# Side-chain changes in an antibody Fv against a Microthrix helix-turn-helix regulator

An arginine at the end of a helix sits in the middle of this site on the target, a helix-turn-helix transcriptional regulator from Microthrix. Around it lie a hydrophobic patch of leucine and valine, several glutamates and a second arginine. All structures and binding effects described here are computed estimates, and none has been checked by experiment.

Target sequence: MRAPSCRTTRVTLSVGYGLGGWCRLRSAVVARDRTRDRAVAEAFGARVRELRLERGMTQEGLAEAAEVHATFVSNLERGYRVPSLPTVLRVAAGLGVSAGRLVDGIEA

Starting Fv: VH: QVQLVESGGGVVQPGRSLRLSCAASGFTISKYFMHWVRQAPGKGLEWVALIWLRSGNKYYSDSVKGRFTISRDNSKNTLYLQLKSLRPDDTAVYYCVGRSLGFSPGGGFHWGQGTLVTVSS VL: DIQMTQSPSSLSASIGDRVTITCRASRHSSLFLNWYQHKPGRAPKLLIYEADSLQAGVPSRFSGSGSGTDFTFTISSLQPEDFATYYCQQDLYKSLAFGGGTKVDIK

Modelled complex:
Amino acid sequence: MRAPSCRTTRVTLSVGYGLGGWCRLRSAVVARDRTRDRAVAEAFGARVRELRLERGMTQEGLAEAAEVHATFVSNLERGYRVPSLPTVLRVAAGLGVSAGRLVDGIEA
Amino acid sequence: QVQLVESGGGVVQPGRSLRLSCAASGFTISKYFMHWVRQAPGKGLEWVALIWLRSGNKYYSDSVKGRFTISRDNSKNTLYLQLKSLRPDDTAVYYCVGRSLGFSPGGGFHWGQGTLVTVSS
Amino acid sequence: DIQMTQSPSSLSASIGDRVTITCRASRHSSLFLNWYQHKPGRAPKLLIYEADSLQAGVPSRFSGSGSGTDFTFTISSLQPEDFATYYCQQDLYKSLAFGGGTKVDIK
Repeated sequence: MRAPSCRTTRVTLSVGYGLGGWCRLRSAVVARDRTRDRAVAEAFGARVRELRLERGMTQEGLAEAAEVHATFVSNLERGYRVPSLPTVLRVAAGLGVSAGRLVDGIEA
Repeated sequence: QVQLVESGGGVVQPGRSLRLSCAASGFTISKYFMHWVRQAPGKGLEWVALIWLRSGNKYYSDSVKGRFTISRDNSKNTLYLQLKSLRPDDTAVYYCVGRSLGFSPGGGFHWGQGTLVTVSS
Repeated sequence: DIQMTQSPSSLSASIGDRVTITCRASRHSSLFLNWYQHKPGRAPKLLIYEADSLQAGVPSRFSGSGSGTDFTFTISSLQPEDFATYYCQQDLYKSLAFGGGTKVDIK
């Protein structure tokens, strides 16, 4: 049996058998849903901006409290970055809220 | 067990100076927002000053700006408030307050017991 | 500058009564409002943080609600140990802004 065109290596992991099915499944596992990631990044950034402004903070003040660069806060608030869990925890700490409150209502 | 213990209060004449100390145990003060808050007799709570996290930036209420100085000694885990040009309306119990970052079982705030400053002639 | 308008300034209530205290902030806040209990000779005790979150070890008869500029603190069934002065407090970047306090006397 010839290897599927999407290849590589392994063989095999092919689960069900059909070259197209296996390749599509593998592609789906690897590929992120960039539309959903962008929506999450934008919702998170908006929430960070909202809470920062309600606390009366500048972006520089939040960057200091969260131990990140000020440019990173600006990009985060604009939705240019999908936040990692460590980033969520540092920003929550910097804002003085629980991480649960920071992400509440954001749907993937 | 977080503990904050204030000291250095007393009776002083107007125009004189006094230094308050707040010894912290159970946490590292440079990782907290450290505040002073006071309560004059028969009055409510009034925020006085803040020293920021690791940067050590300092902020003051308008009522004390230019007369009081907040500081800390991280090697002694101790917060200070230097009170200069004291007035009778500075008479109050002075509290040391620690604000932790993020989620905390203590709810983010820790208060000392207070130290009394009385300014009278 | 932030002003916190707290009302009433005092009240009298019987054991078992529902007590309600309000606080209006001069600046919008969704989360950064706390409630404290203060008894003479003791440090203030945090009861409610983030507007409506109950501090560990605080009895469930205490609750907070509200967002924006209008906040409410409630004791659902007043107990003898609840005789105290209560404060709202907005936790700002460079300061803490306290309400004027509400003295709760038990009839």

Binder residues are labelled VH or VL and numbered sequentially along each chain. In the starting model, CDR-H2 meets target E64 and E67, CDR-L1 covers target L51 and E54, CDR-L2 surrounds target R101, and CDR-L3 runs alongside target R55. Each candidate is made from the baseline, the best design so far, and compared with it.

## Candidate 1

VH G108->Y + VH F109->G is predicted to boost binding. Neither CDR-H3 position makes steady contact with the target, before or after. Elsewhere, VL D91 loses its salt bridge and backbone hydrogen bond to target R55, which now bonds with the VL L92 backbone. Shifting the aromatic ring by one position may reshape the loop, but the contacts do not explain the gain. Both changes enter the baseline.

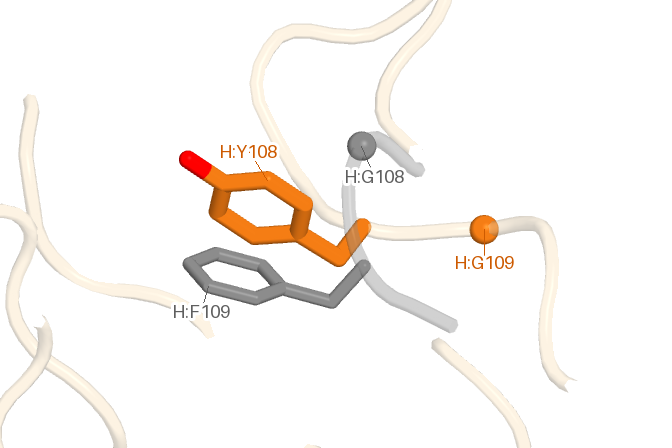
VH G108->Y + VH F109->G, with no target residue near enough to draw; close-ups show old side chains in gray, new ones in orange and target residues in blue. In every panel, a dashed line is a polar contact in that particular model; a bond that most other predictions lack is treated as absent in the text.

## Candidate 2

For VH G102->F + VH G106->A + VL S53->N, the predicted effect is strongly negative. In CDR-H3, VH F102 loses the glycine's light contact with target A93 and V97 to A99, while VH A106 still grazes the target. In CDR-L2, VL N53 lacks the serine's hydrogen bond to target R101, and VL E50 loses a hydrogen bond to target S98. Either weaker polar contacts or a stiffer CDR-H3 could be responsible. The baseline stays.

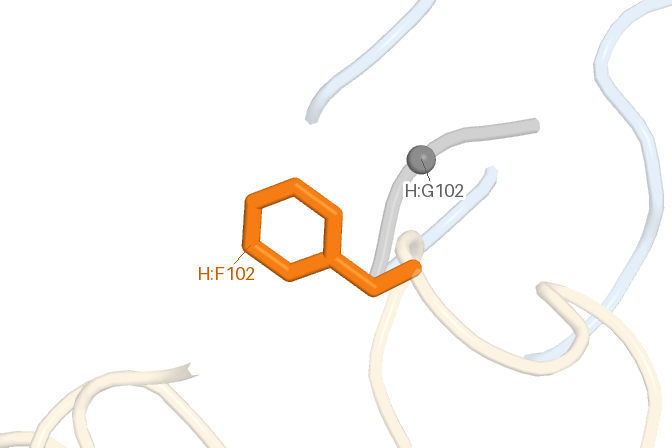
VH G102->F, with the old binder laid onto the new pose and no target residue near enough to draw.

## Candidate 3

With VH F33->E + VL L33->F + VL Y93->F, the Fv is more likely to bind, by the model. In CDR-H1, VH F33 only brushes target A65, A93 and G94, whereas the glutamate forms a salt bridge with target R55. VL position 33 has no steady target contact in either form. VL F93 keeps the backbone hydrogen bond with target R55 and the packing against G56, M57 and G61, so these contacts do not need the tyrosine hydroxyl.

Elsewhere, VH S55 gains a backbone hydrogen bond to target E64 and VH P105 settles against target V97, while VH F103 and VL D91 lose packing with target L89 and R55, respectively. The new salt bridge is a plausible source of the gain, although it is not tested alone. All three changes are carried forward.

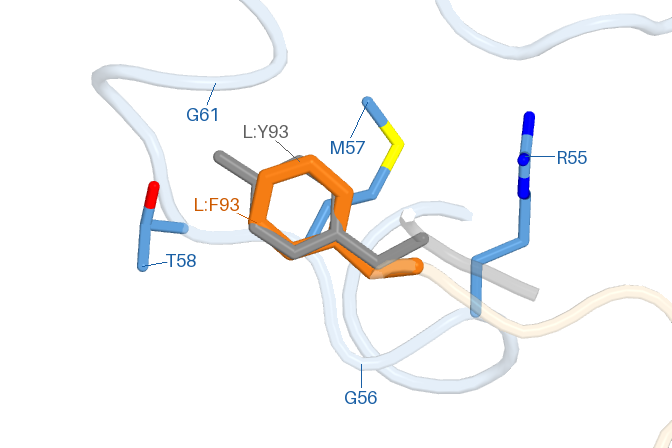
VL Y93->F beside target R55, G56, M57, T58 and G61.

## Candidate 4

VL F32->W + VL E50->G + VL S53->F is predicted to diminish binding sharply, and the baseline is kept. The model cannot place this Fv reliably, so only the old contacts offer clues. VL F32 nestles among target L51, E54, R55 and V97, where tryptophan may be too large. Glycine removes the VL E50 carboxylate that pairs with target R101, and phenylalanine removes the hydroxyl of VL S53, a hydrogen-bond partner of the same arginine.

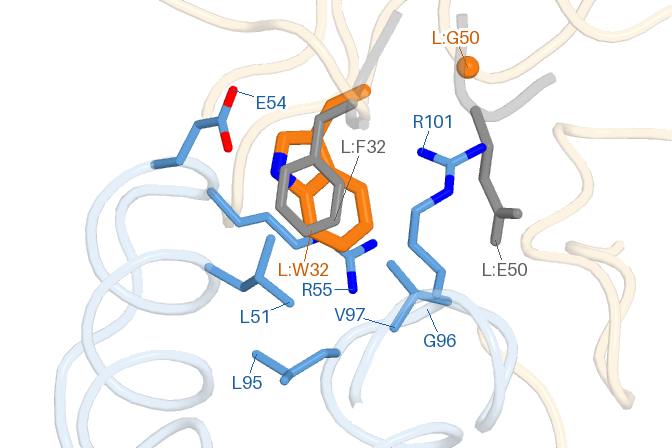
VL F32->W + VL E50->G with target L51, E54, R55, V97 and R101.

## Candidate 5

The predicted effect of VH R99->G + VL S30->T + VL S53->E is strongly negative. The VL changes look favorable locally: T30 keeps the hydrogen bonds to target E54 and adds packing, and E53 turns a hydrogen bond with target R101 into a salt bridge. VH G99, however, loses the arginine's packing and hydrogen bond at the target G96 backbone. Contacts from VH P105, VL R27 and VL H28 also disappear. VH R99 may therefore be useful despite lying near the like charge of target R55. None of the changes is retained.

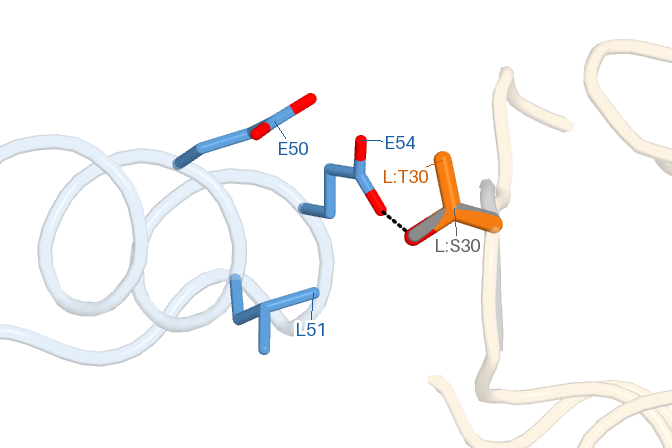
VL S30->T next to target residues E50, L51 and E54.

## Candidate 6

By the model, VL L31->M + VL F32->L + VL Y49->S makes the Fv less likely to bind. VL M31 preserves the packing against target L51, V97 and R101, and framework position VL 49 has no steady target contact either way. VL L32 still meets target E54 and R55 but no longer lies against L51 or V97, which suggests that leucine underfills the hydrophobic patch. The baseline is unchanged.

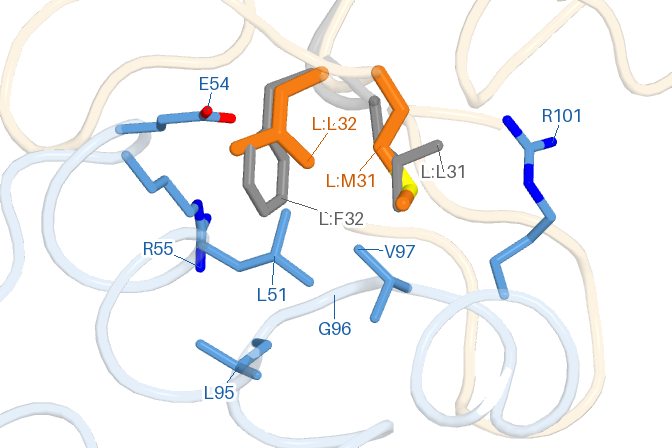
VL F32->L + VL L31->M with target L51, E54, R55, V97 and R101.

## Candidate 7

VH R54->K + VL F32->W is predicted to diminish binding greatly and is set aside. No dependable arrangement of the complex emerges. In the baseline, VH R54 of CDR-H2 lies against target E67, forms a salt bridge with it, and bonds to target E64 through its backbone. Lysine keeps the charge but lacks the flat guanidinium group, while tryptophan again enlarges the closely surrounded VL F32. Either change could account for the loss.

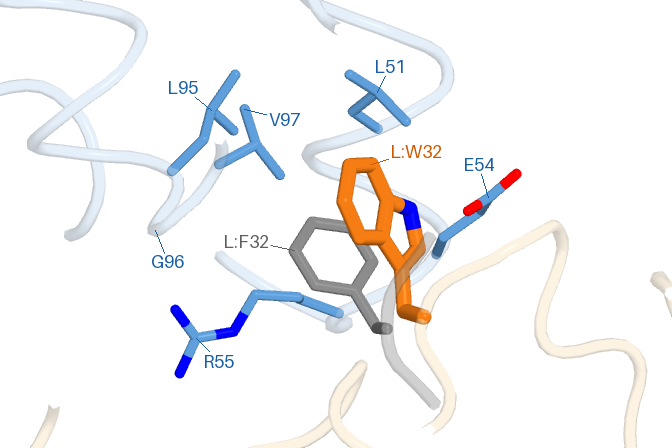
VL F32->W, laid onto the earlier design's pose, among target L51, E54, R55 and V97.

## Candidate 8

An Fv carrying VL F32->Y + VL F93->M is much less likely to bind, by the model, and its position on the target is uncertain. Tyrosine adds a hydroxyl to the ring beside target L51 and V97, where a polar group may find neither room nor a partner. Methionine replaces the flat CDR-L3 ring that covers target G56, M57 and G61 with a flexible chain. The baseline holds.

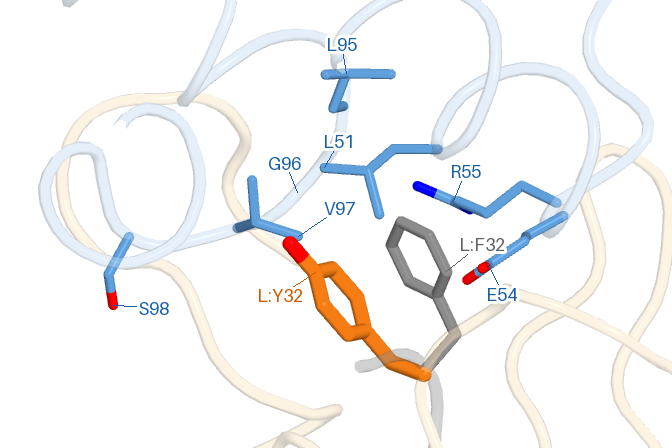
VL F32->Y, superimposed on the earlier design's pose, with target L51, E54, R55 and L95 to S98.

## Candidate 9

VL F32->Y + VL F93->E has a strongly negative predicted effect and is not adopted. The complex is again too uncertain to give new contacts. Glutamate puts a charge where VL F93 covers uncharged target residues. The tyrosine shared with candidate 8 is a likely contributor, but both candidates also remove the VL F93 ring, so the causes cannot be separated.

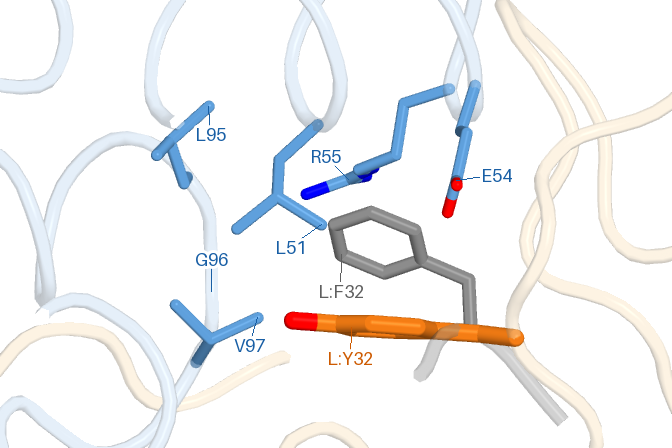
VL F32->Y, laid onto the earlier design's pose, with target L51, E54, R55 and L95 to V97.

## Candidate 10

VH F103->L + VL F32->S is predicted to diminish binding. VH L103 skims target S98 and A99 just as the phenylalanine does. VL S32 gives up the ring's packing and makes only faint contact with target R55 and L95. The vacated patch probably explains the loss, which new packing between VL E50 and target S98 does not offset. The baseline keeps both phenylalanines.

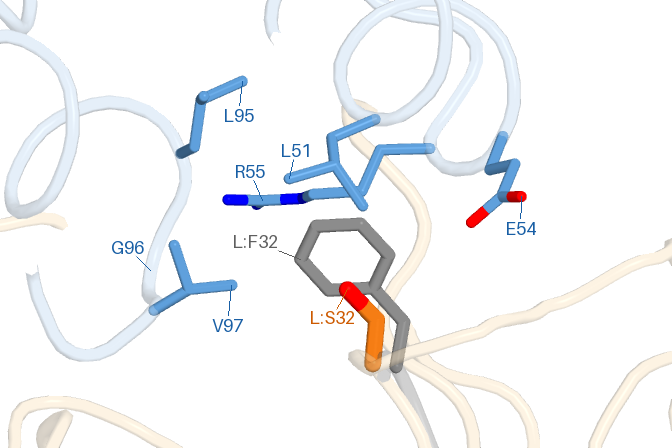
VL F32->S with target L51, E54, R55, L95, G96 and V97.

## Candidate 11

For VH S104->R + VL R27->K + VL L92->V, the predicted effect is negative. VL R27 in CDR-L1 hydrogen bonds to the backbone of target L53 and E54, near the end of their helix, whereas lysine only brushes them. Arginine's forked tip may suit these carbonyls better than a single amine. VH R104 also loses a slight contact with target S98, and VL V92 remains marginal to the interface. The baseline stays.

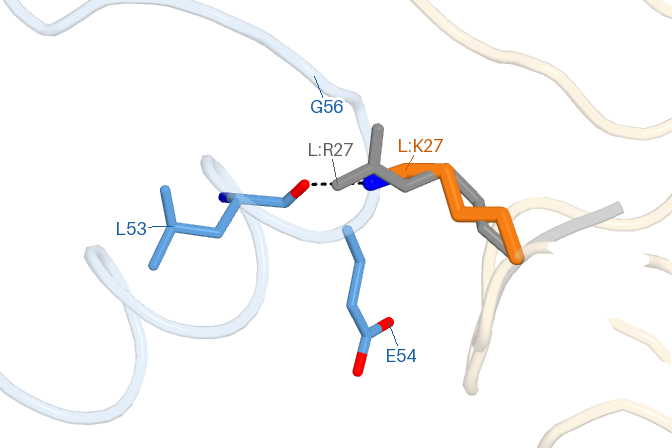
VL R27->K beside target L53, E54 and G56.

## Candidate 12

VH R54->Y + VH R99->Q + VL S53->T leaves the Fv far less likely to bind, by the model, with no trustworthy placement. Tyrosine cannot reproduce the salt bridge to target E67, glutamine may fall short of the target G96 backbone, and threonine adds a methyl group beside target R101. These readings rest on the old contacts alone. No change is carried forward.

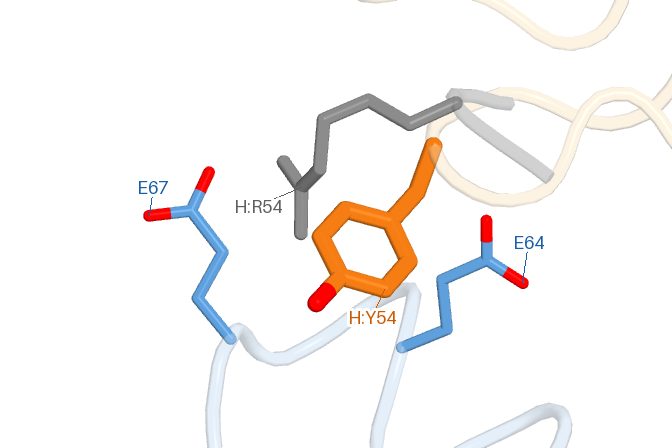
VH R54->Y, superimposed on the earlier design's pose, with target E64 and E67.

## Candidate 13

VH R54->Q + VL F32->W is predicted to diminish binding severely, so the baseline stands. As with the other VL W32 candidates, the model finds no convincing fit. Crowding near target L51 and V97 would explain all three, although neutral glutamine also forfeits the salt bridge to target E67.

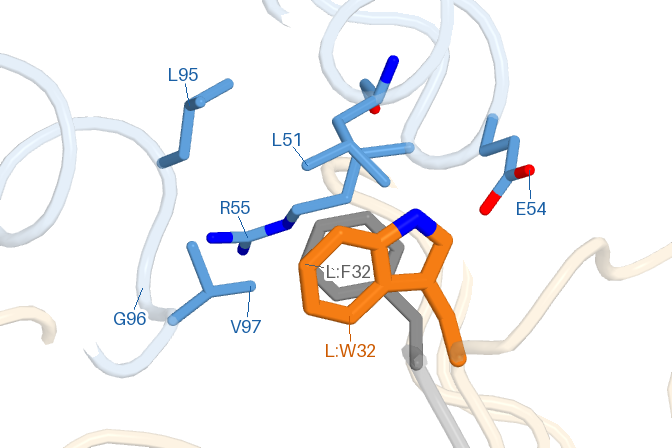
VL F32->W, laid onto the earlier design's pose, near target L51, E54, R55 and V97.

## Candidate 14

The predicted effect of VH E33->K + VH R54->H + VH R99->W is strongly negative, and the binding geometry is unresolved. Lysine turns the acidic partner of target R55 into a like charge. Histidine, shorter than arginine and mostly neutral, is probably a poor match for target E67, and tryptophan brings a rigid bulk to the position facing target G96. Any of these could matter, and all are discarded.

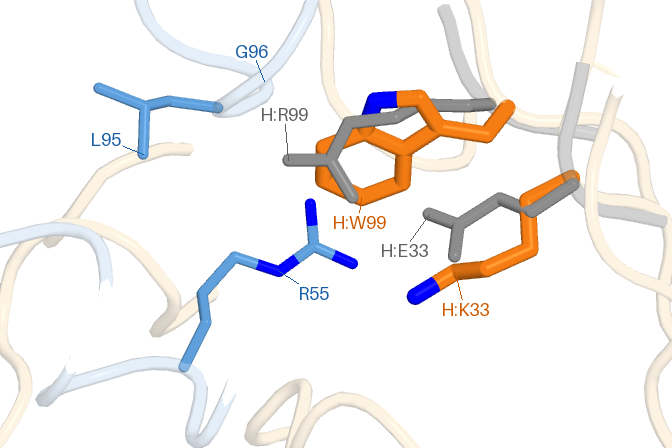
VH R99->W + VH E33->K, laid onto the earlier design's pose, with target R55, L95 and G96.

## Candidate 15

With VL D52->S + VL L92->F, the Fv is much less likely to bind, by the model. The salt bridge from VL D52 to target R101 becomes a hydrogen bond from a neutral serine. VL F92, like the leucine, only grazes target R55, and VL R27 loses its bond to the target E54 backbone. Weaker charge pairing is a plausible cause, though the larger CDR-L3 side chain may contribute. The baseline is retained.

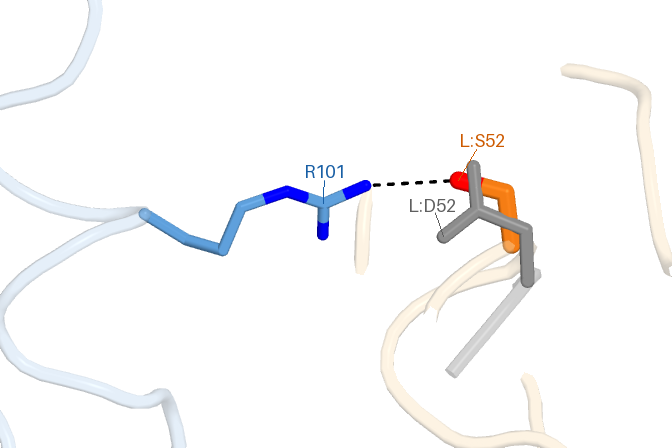
VL D52->S beside target R101.

## The resulting design

Candidate 3 is the best design overall. It carries VH F33->E + VH G108->Y + VH F109->G + VL L33->F + VL Y93->F, has a confidently modelled interface, and is predicted to be far more likely to bind than the starting Fv.

Final Fv: VH: QVQLVESGGGVVQPGRSLRLSCAASGFTISKYEMHWVRQAPGKGLEWVALIWLRSGNKYYSDSVKGRFTISRDNSKNTLYLQLKSLRPDDTAVYYCVGRSLGFSPGGYGHWGQGTLVTVSS VL: DIQMTQSPSSLSASIGDRVTITCRASRHSSLFFNWYQHKPGRAPKLLIYEADSLQAGVPSRFSGSGSGTDFTFTISSLQPEDFATYYCQQDLFKSLAFGGGTKVDIK

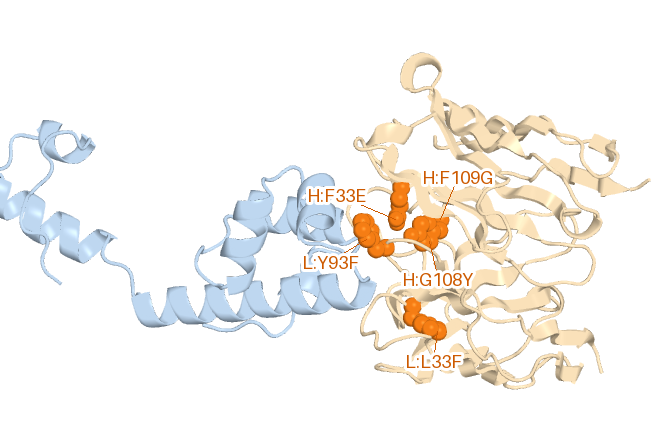
The whole final complex, with the target in pale blue, the binder in pale orange and side chains that differ from the start as orange spheres.

## What the target asks of a binder

Because every candidate combines changes, preferences at single positions are inferences. The predictions favor complementary charges: VH E33 for target R55, VL E50 and VL D52 for target R101, and VH R54 for target E67. They also favor keeping the surrounding hydrogen bonds. These run from the long arginines VL R27 and VH R99 to the target backbone, from VL S30 to target E54, from VL S53 to target R101, and from VH W52 and VH S55 to target E64.

For packing, the predictions favor a hydrophobic side chain at VL 31 and phenylalanine at VL 32 against target L51 and V97, with an aromatic ring at VL 93 over target G56, M57 and G61. Candidates with leucine or serine at VL 32 fare worse, and those with tyrosine or tryptophan far worse. The models therefore argue against resizing that ring, replacing the interface arginines, or neutralizing or reversing the acidic residues that face target R55 and R101.